Mutating a minibinder against an Aeromonas S26 family signal peptidase

Target sequence: MTKQHYLLAGTLCAAAIMSTLPSYLVMPISSSVRPSLLIKLSGVTPKKGDYVTFELHNDKLKGGHAFLTKRVGCVAGDTLENRAGAFFCNGDFMVIALDKDGYGRALSQFIFNGIIPANKAFMVGDNPNSYDSRYWGLTPLDNAVYSFPIF

Starting binder: MSDDDFLEKFNDGYYEEENKRRTKEFMEKFFIIAVKIVLEYGGGELAKLLVKILASAYRKAVKKLQ

The two are predicted to dock like this:
Amino acid sequence: MTKQHYLLAGTLCAAAIMSTLPSYLVMPISSSVRPSLLIKLSGVTPKKGDYVTFELHNDKLKGGHAFLTKRVGCVAGDTLENRAGAFFCNGDFMVIALDKDGYGRALSQFIFNGIIPANKAFMVGDNPNSYDSRYWGLTPLDNAVYSFPIF
Amino acid sequence: MSDDDFLEKFNDGYYEEENKRRTKEFMEKFFIIAVKIVLEYGGGELAKLLVKILASAYRKAVKKLQ
């Protein structure tokens, strides 16, 4: 193949990427999850350990809602336990809730011990300071979009 | 402090408008790099055609993010 063939093929690939991908990209504002670029893939059922993007409605958020990217920590059918602010999934430690937010305000923990119901998941960030299911509780999985980490 | 700062203090947040802005910046950088490669390795009429193809795709990307 000639240099011109490689250049043409590369250009067409770049053009296809630019014309199709932008609406699927997620660039998280914070470091609550390690990936800085993800791609949303509708039609993929999220599993434990996968990243997902979803809308959270919460009075603490600017405008009453935000789109968040988190990792699925514990899923329907798993046993979720809260032992004094430490959360366990099927007996395995996941995360620990903080007592105060970054402004020194008290945080209420999610209190749940039992089997996670259908279509619900416990969402976790990769950072100890993540605002996630430790505080807001179980998240409906049916409106969460599987998000594949690029980097 | 206002409730509007809540997610910043958790190092959290994904706001749709900020995501669109960051995606535009990423697409712009990607576009500029692609054009530089085409101009460095392309010749004459081929380079003009390939830059035109890239520019068309870039305009589509920006339009999707409005």

All structures and binding changes here are computational predictions, not measurements.

1. Q: Does the starting binder, our first incumbent, gain or lose affinity with Phe10Leu and Ala61Val? A: Neither; predicted affinity is about the same, and the incumbent stays. Phe10 rests against target Asp101, Leu107 and Tyr131, while the smaller leucine keeps only Tyr131. Valine presses on target Met18 and Pro22, which alanine only grazes. Loss and gain may cancel, though the binder also shifts.

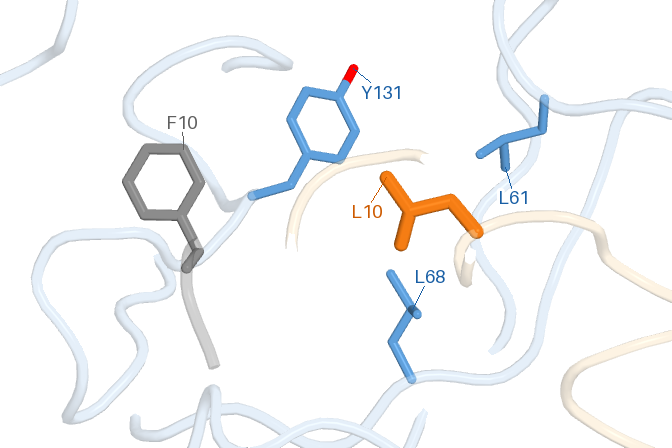
Phe10Leu near target Leu61, Leu68 and Tyr131, with the old side chain gray, the new one orange and target residues blue. Throughout, dashed lines are the polar contacts of just the one model drawn; the discussion ignores those that don't recur across predictions.

2. Q: Is the binder worse than the incumbent after Phe26Glu, Leu50Phe and Lys64Ala? A: Yes, it is predicted to bind worse, and no reliable complex emerges. In the incumbent, Phe26 lies against target Met27, Leu50 against target Leu7 and Thr11, and Lys64 hydrogen-bonds to the target's Ser19 backbone. Adding charge at a greasy contact, crowding a helix or removing that bond could each be responsible.

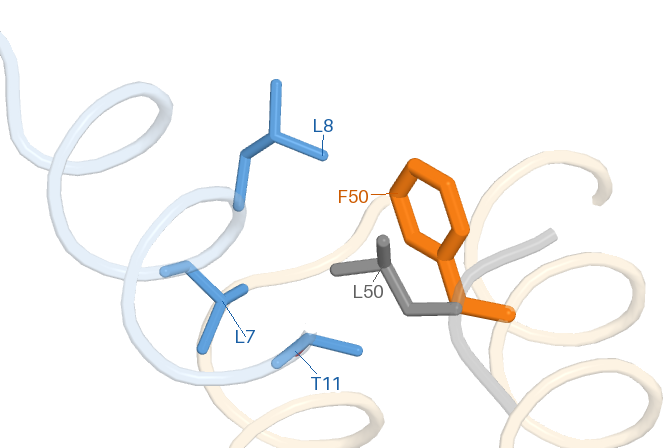
Leu50Phe overlaid on the earlier pose, near target Leu7, Leu8 and Thr11.

3. Q: Would the binder bind better or worse after Asp4Glu, Lys9Asn and Gly42Phe? A: Worse, by prediction, and its placement is uncertain. Asp4 originally touches target Lys62, Lys9 touches target Gly102, and Gly42 brushes target Leu7. Glycine allows loop geometries that phenylalanine resists, which might matter, but no mutation is tested alone.

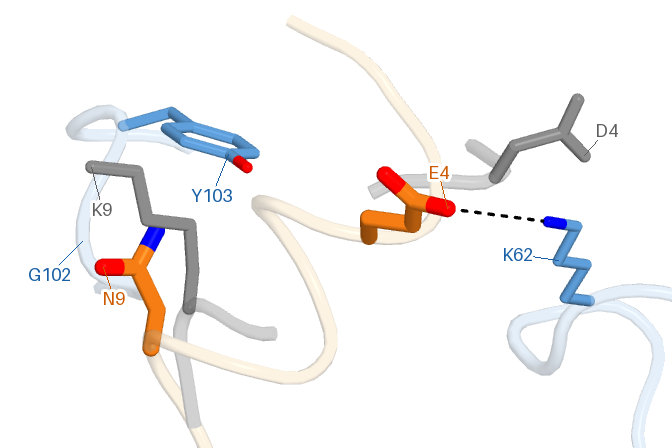
Lys9Asn and Asp4Glu near target Lys62, Gly102 and Tyr103.

4. Q: Does the variant with Lys9Ile and Ala34Asn gain or lose affinity? A: It gains predicted affinity and becomes the incumbent. Isoleucine gives up lysine's contact with target Gly102, and Asn34 just reaches target Ala14, where alanine has no lasting contact. These changes explain little. The benefit may come from a shift that sets binder Asp3 against target Gly102 and Tyr103 and lets binder Asp4 hydrogen-bond to that tyrosine.

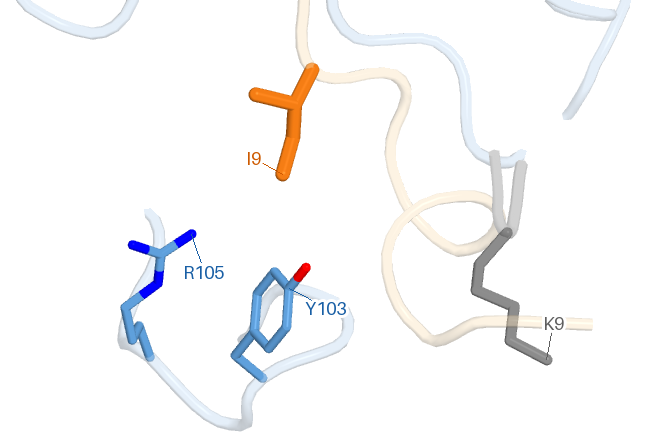
Lys9Ile, with the old binder overlaid on the new pose, near target Tyr103 and Arg105.

5. Q: Do Arg22Lys and Phe31Ile make this a worse binder? A: Yes, modelled binding is weaker, with no dependable pose. Arg22 lies along target Met27 and Ile29 and hydrogen-bonds to the target's Pro28 backbone, while Phe31 meets target Met18. Lysine keeps the charge but lacks arginine's broad bonding group, and isoleucine is shorter than phenylalanine, so either may fit less well.

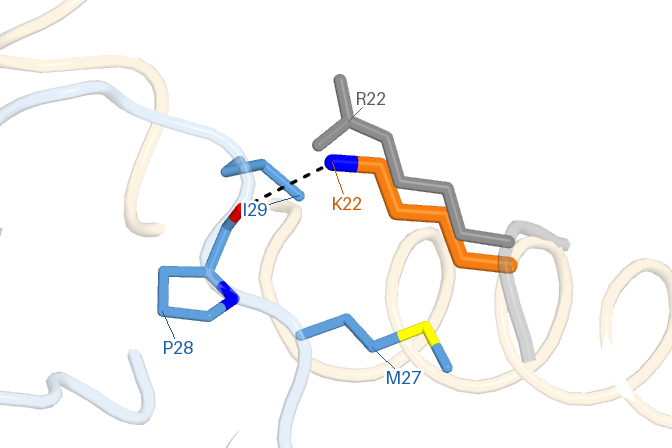
Arg22Lys near target Met27, Pro28 and Ile29.

6. Q: Would binding be better or worse after Tyr15Met? A: Neither; it is expected to be similar, so tyrosine stays. The ring contacts target Ile29 and Phe67, whereas methionine only skims Ile29. New contacts elsewhere, including binder Phe10 with target Asp101, may compensate.

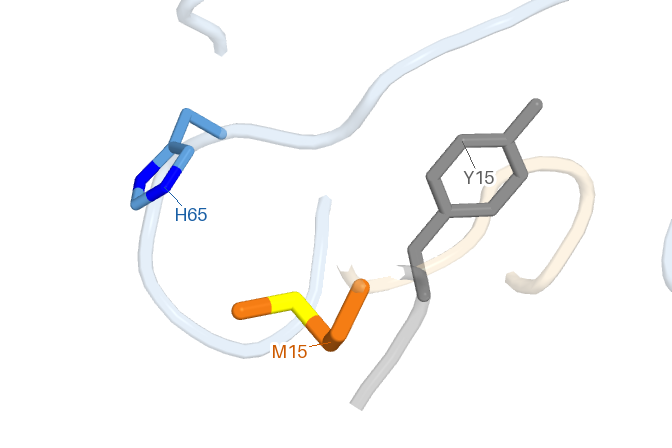
Tyr15Met, with the old binder overlaid on the new pose, near target His65.

7. Q: Is affinity gained or lost with Asn11Trp, Arg22Ser and Met27Phe? A: Predicted affinity is lost. Phenylalanine extends methionine's contact with target Met18 and Pro22 to Ile17, Leu21 and Leu25. However, serine loses arginine's hydrogen bond and most of its packing, and tryptophan trades target Lys62 for a faint touch on Leu61. The binder shifts, and its Asp3 and Asp4 leave target Tyr103. These losses apparently outweigh the wider hydrophobic contact.

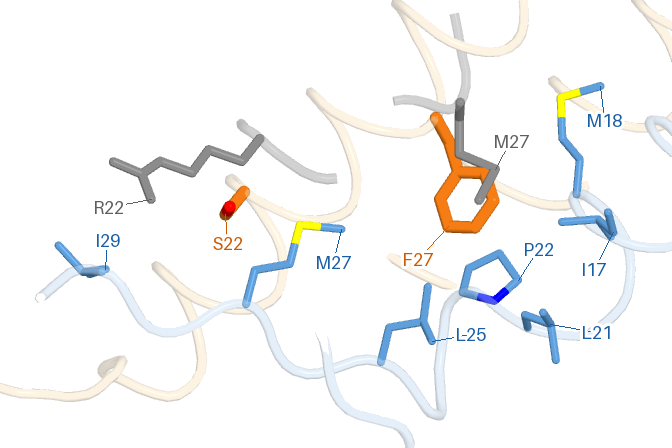
Met27Phe and Arg22Ser near target Ile17, Met18, Leu21, Pro22, Leu25, Met27 and Ile29.

8. Q: Is the binder worse after Arg22Tyr, Phe26Val and Val38Leu? A: Yes, it is computed to bind worse, and its position is unresolved. Arg22 and Phe26 both cover target Met27 in the incumbent, so replacing them together may undermine that patch. Val38 only grazes target Leu7 and Thr11, and leucine's effect there is unknown.

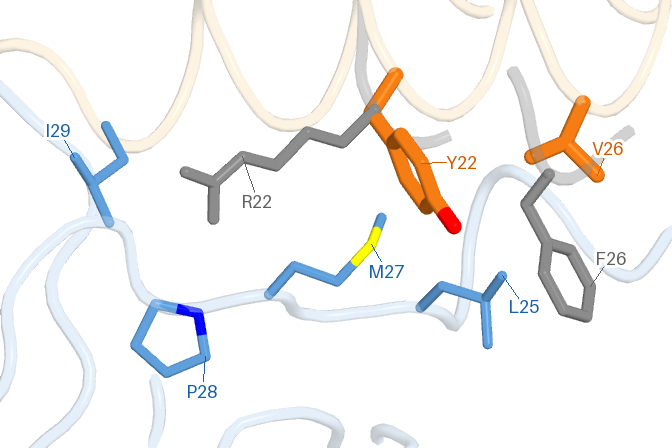
Arg22Tyr and Phe26Val near target Leu25, Met27, Pro28 and Ile29.

9. Q: Would the binder fare better or worse with Phe6Tyr and Arg22Tyr? A: Worse, according to the prediction. Phe6 sits against target Leu98, Asp101 and Gly102, but tyrosine retains only a trace of the Asp101 contact. Tyr22 keeps target Met27 while losing Ile29 and the Pro28 hydrogen bond. The shifted binder gains a salt bridge from Asp12 to target Lys70, seemingly too little to compensate.

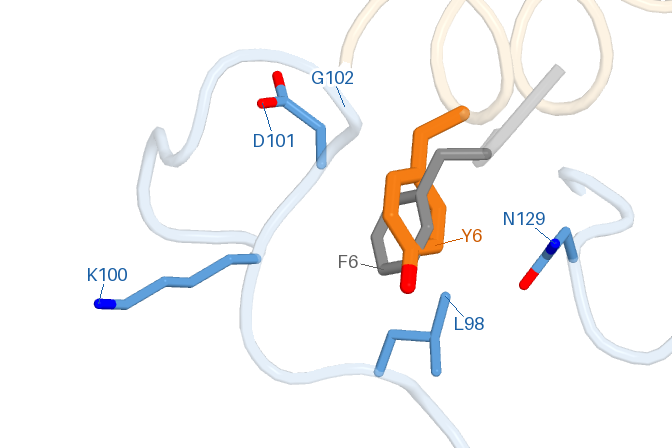
Phe6Tyr near target Leu98, Lys100, Asp101, Gly102 and Asn129.

10. Q: Does the Lys64Gln variant gain or lose affinity? A: It gains predicted affinity and takes over as incumbent. Lysine, in the binder's third helix, hydrogen-bonds to the target's Ser19 backbone. Glutamine keeps that bond, adds one to the Ser23 backbone and rests on Pro22. Its neutral amide can both donate and accept hydrogen bonds, which probably suits this end of the target helix.

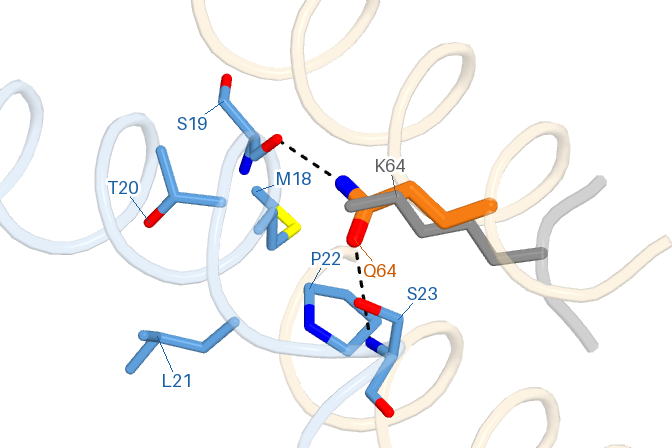
Lys64Gln beside target residues Met18 through Ser23.

11. Q: Do Met1Trp and Arg22Pro leave a worse binder? A: Yes, far worse in prediction, with no trustworthy pose. Met1 only brushes target Leu107, so suspicion falls more on proline, which cannot supply arginine's bond to target Pro28 and probably disrupts the binder's second helix.

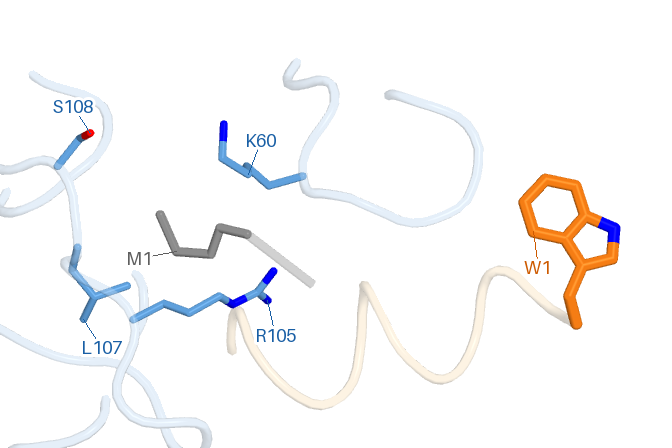
Met1Trp overlaid on the earlier pose, near target Lys60, Arg105, Leu107 and Ser108.

12. Q: Would binding be better or worse after Met27Arg and Val38Ala? A: Much worse, as modelled, and the binder finds no convincing placement. Binder Met27 nestles against target Met18 and Pro22, a nonpolar surface likely to disfavor a charge. Shrinking Val38, which lightly touches target Leu7 and Thr11, may contribute too.

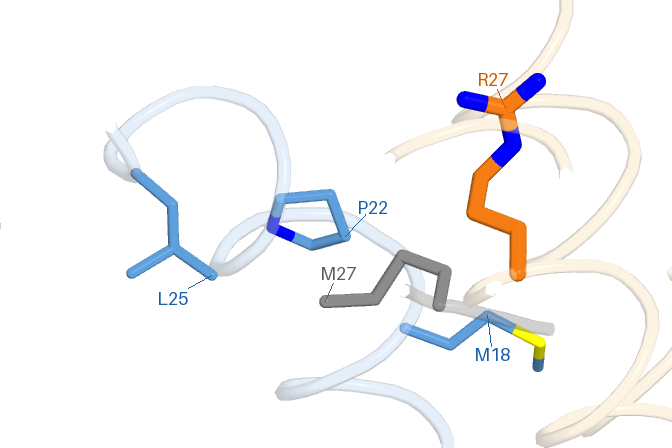
Met27Arg near target Met18, Pro22 and Leu25.

13. Q: Does Phe10Ile raise or lower affinity? A: Neither; predicted affinity is essentially conserved, and the incumbent stays. By now Phe10 only skims target Lys62, and isoleucine similarly skims target Ala66. Neither side chain seems to contribute much.

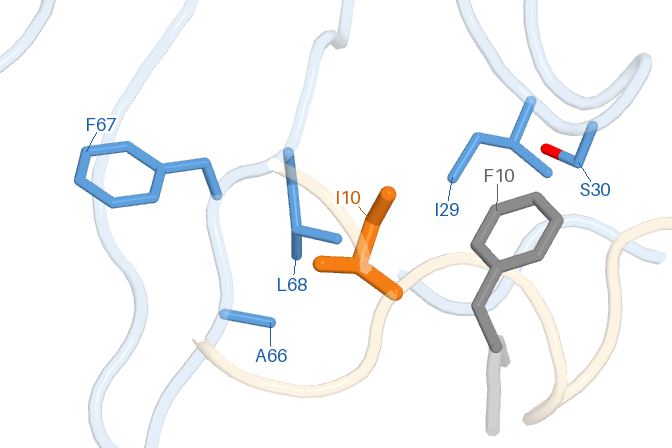
Phe10Ile near target Ile29, Ser30, Ala66, Phe67 and Leu68.

14. Q: Is this a worse binder after Phe30Leu? A: Yes, it is predicted to bind worse. From the binder's second helix, the ring spans target Ala14, Ile17 and Met18; leucine reaches only Met18. Binder Tyr58 also loses target Met18. Despite new contacts elsewhere, leucine appears too small for this hydrophobic face.

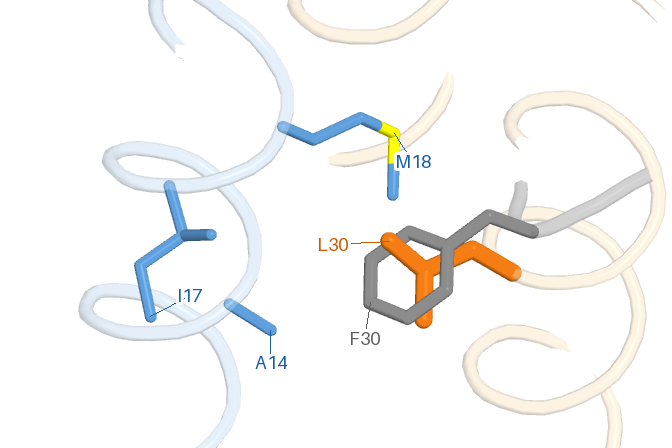
Phe30Leu near target Ala14, Ile17 and Met18.

15. Q: Would the binder bind better or worse after Ile9Thr, Phe30Leu and Tyr58Pro? A: Far worse, the prediction says, and no credible pose forms. In the incumbent, Ile9 contacts target Tyr131, while Phe30 and Tyr58 share target Met18. Phe30Leu is unfavorable alone, and proline in the third helix plausibly deepens the loss.

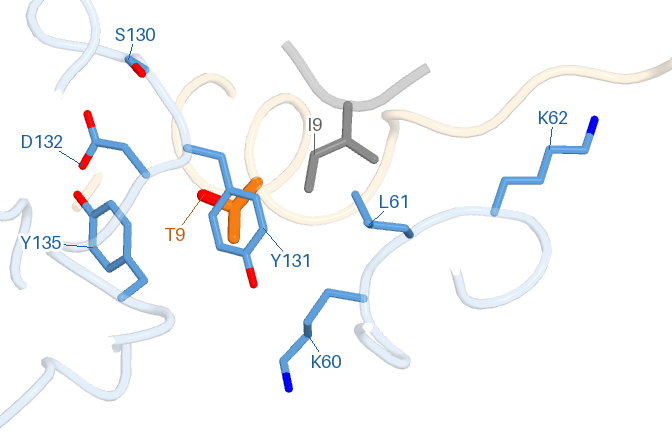
Ile9Thr overlaid on the earlier pose, with target residues including Lys60, Leu61, Lys62 and Tyr131.

16. Q: Is affinity gained or lost with Asn11Gly, Thr23Val and Gly43Asp? A: Predicted affinity rises greatly, making this the incumbent. Valine replaces threonine's hydroxyl with a methyl, keeping target Pro22 and Leu25 and adding target Met27. Asp43 touches target Gln4 and hydrogen-bonds to it through its own backbone, where glycine has no lasting contact. Position 11 trades a faint touch on target Lys62 for one on Ser30. Glycine's flexibility may help that loop settle, since binder Asp12 gains hydrogen bonds to target Ser30 and Ser32, and binder Tyr15 to the target's Lys62 backbone. No single mutation can take the credit.

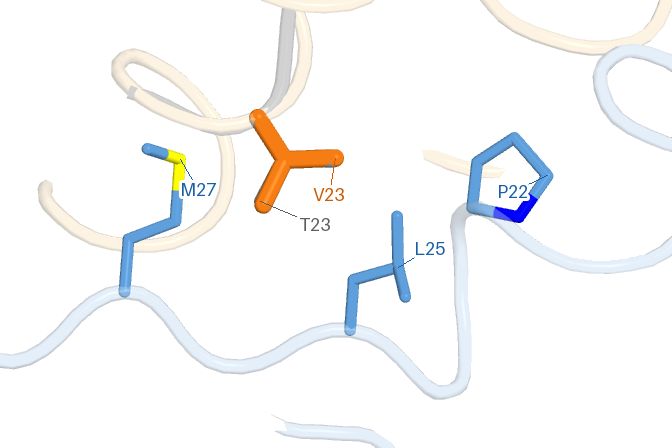
Thr23Val near target Pro22, Leu25 and Met27.

17. Q: Is the binder worse after Glu16Phe and Phe26Val? A: Yes, its computed binding is far weaker. Position 16 contacts target Phe67 either way. Phe26, however, reaches target Met27, Leu37 and Phe151, while valine keeps only Met27. That lost reach is a likely cause, though Glu16Phe may contribute, and binder Tyr15 also stops resting on target Lys62.

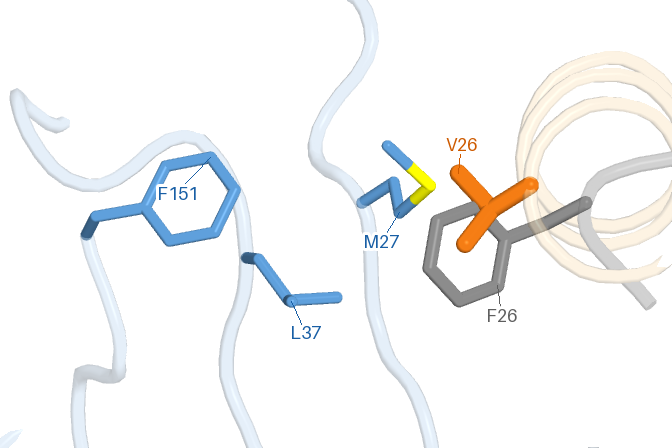
Phe26Val near target Met27, Leu37 and Phe151.

The best design is variant 16, carrying Lys9Ile, Asn11Gly, Thr23Val, Ala34Asn, Gly43Asp and Lys64Gln. It has a confidently modelled interface and is predicted to bind far better than the starting binder.

Final binder: MSDDDFLEIFGDGYYEEENKRRVKEFMEKFFIINVKIVLEYGDGELAKLLVKILASAYRKAVKQLQ

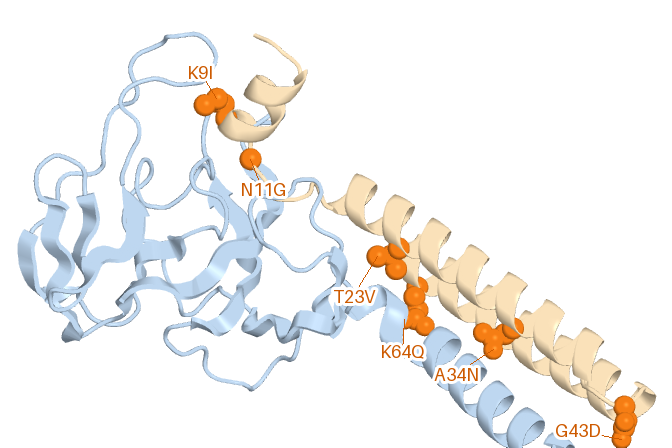
The whole final complex, with the target pale blue, the binder pale orange and side chains that differ from the start as orange spheres.

The predictions favor broad hydrophobic coverage of the target's N-terminal helical region and the loop after it. Binder Met27, Phe30, Phe31, Leu54 and Tyr58 gather around target Met18, Leu50 covers target Leu7, Leu8 and Thr11, and Val23 and Phe26 meet target Met27. A large ring seems valuable at binder position 30 and probably at 26, whereas positions 10 and 15 tolerate some nonaromatic replacements.

Polar groups are favored where they find partners. Binder Gln64 and Asn19 bond to the target backbone, Asp12 engages target Ser30, Ser32 and Lys70, and the backbones of Tyr14 and Asp43 bond to target Phe67 and Gln4 respectively.

The predictions discourage shrinking binder Phe30. With less certainty, because these mutations come only in combinations, they also discourage shrinking Phe26, putting a charge at binder position 26 or 27, placing proline within the helices, and replacing Arg22.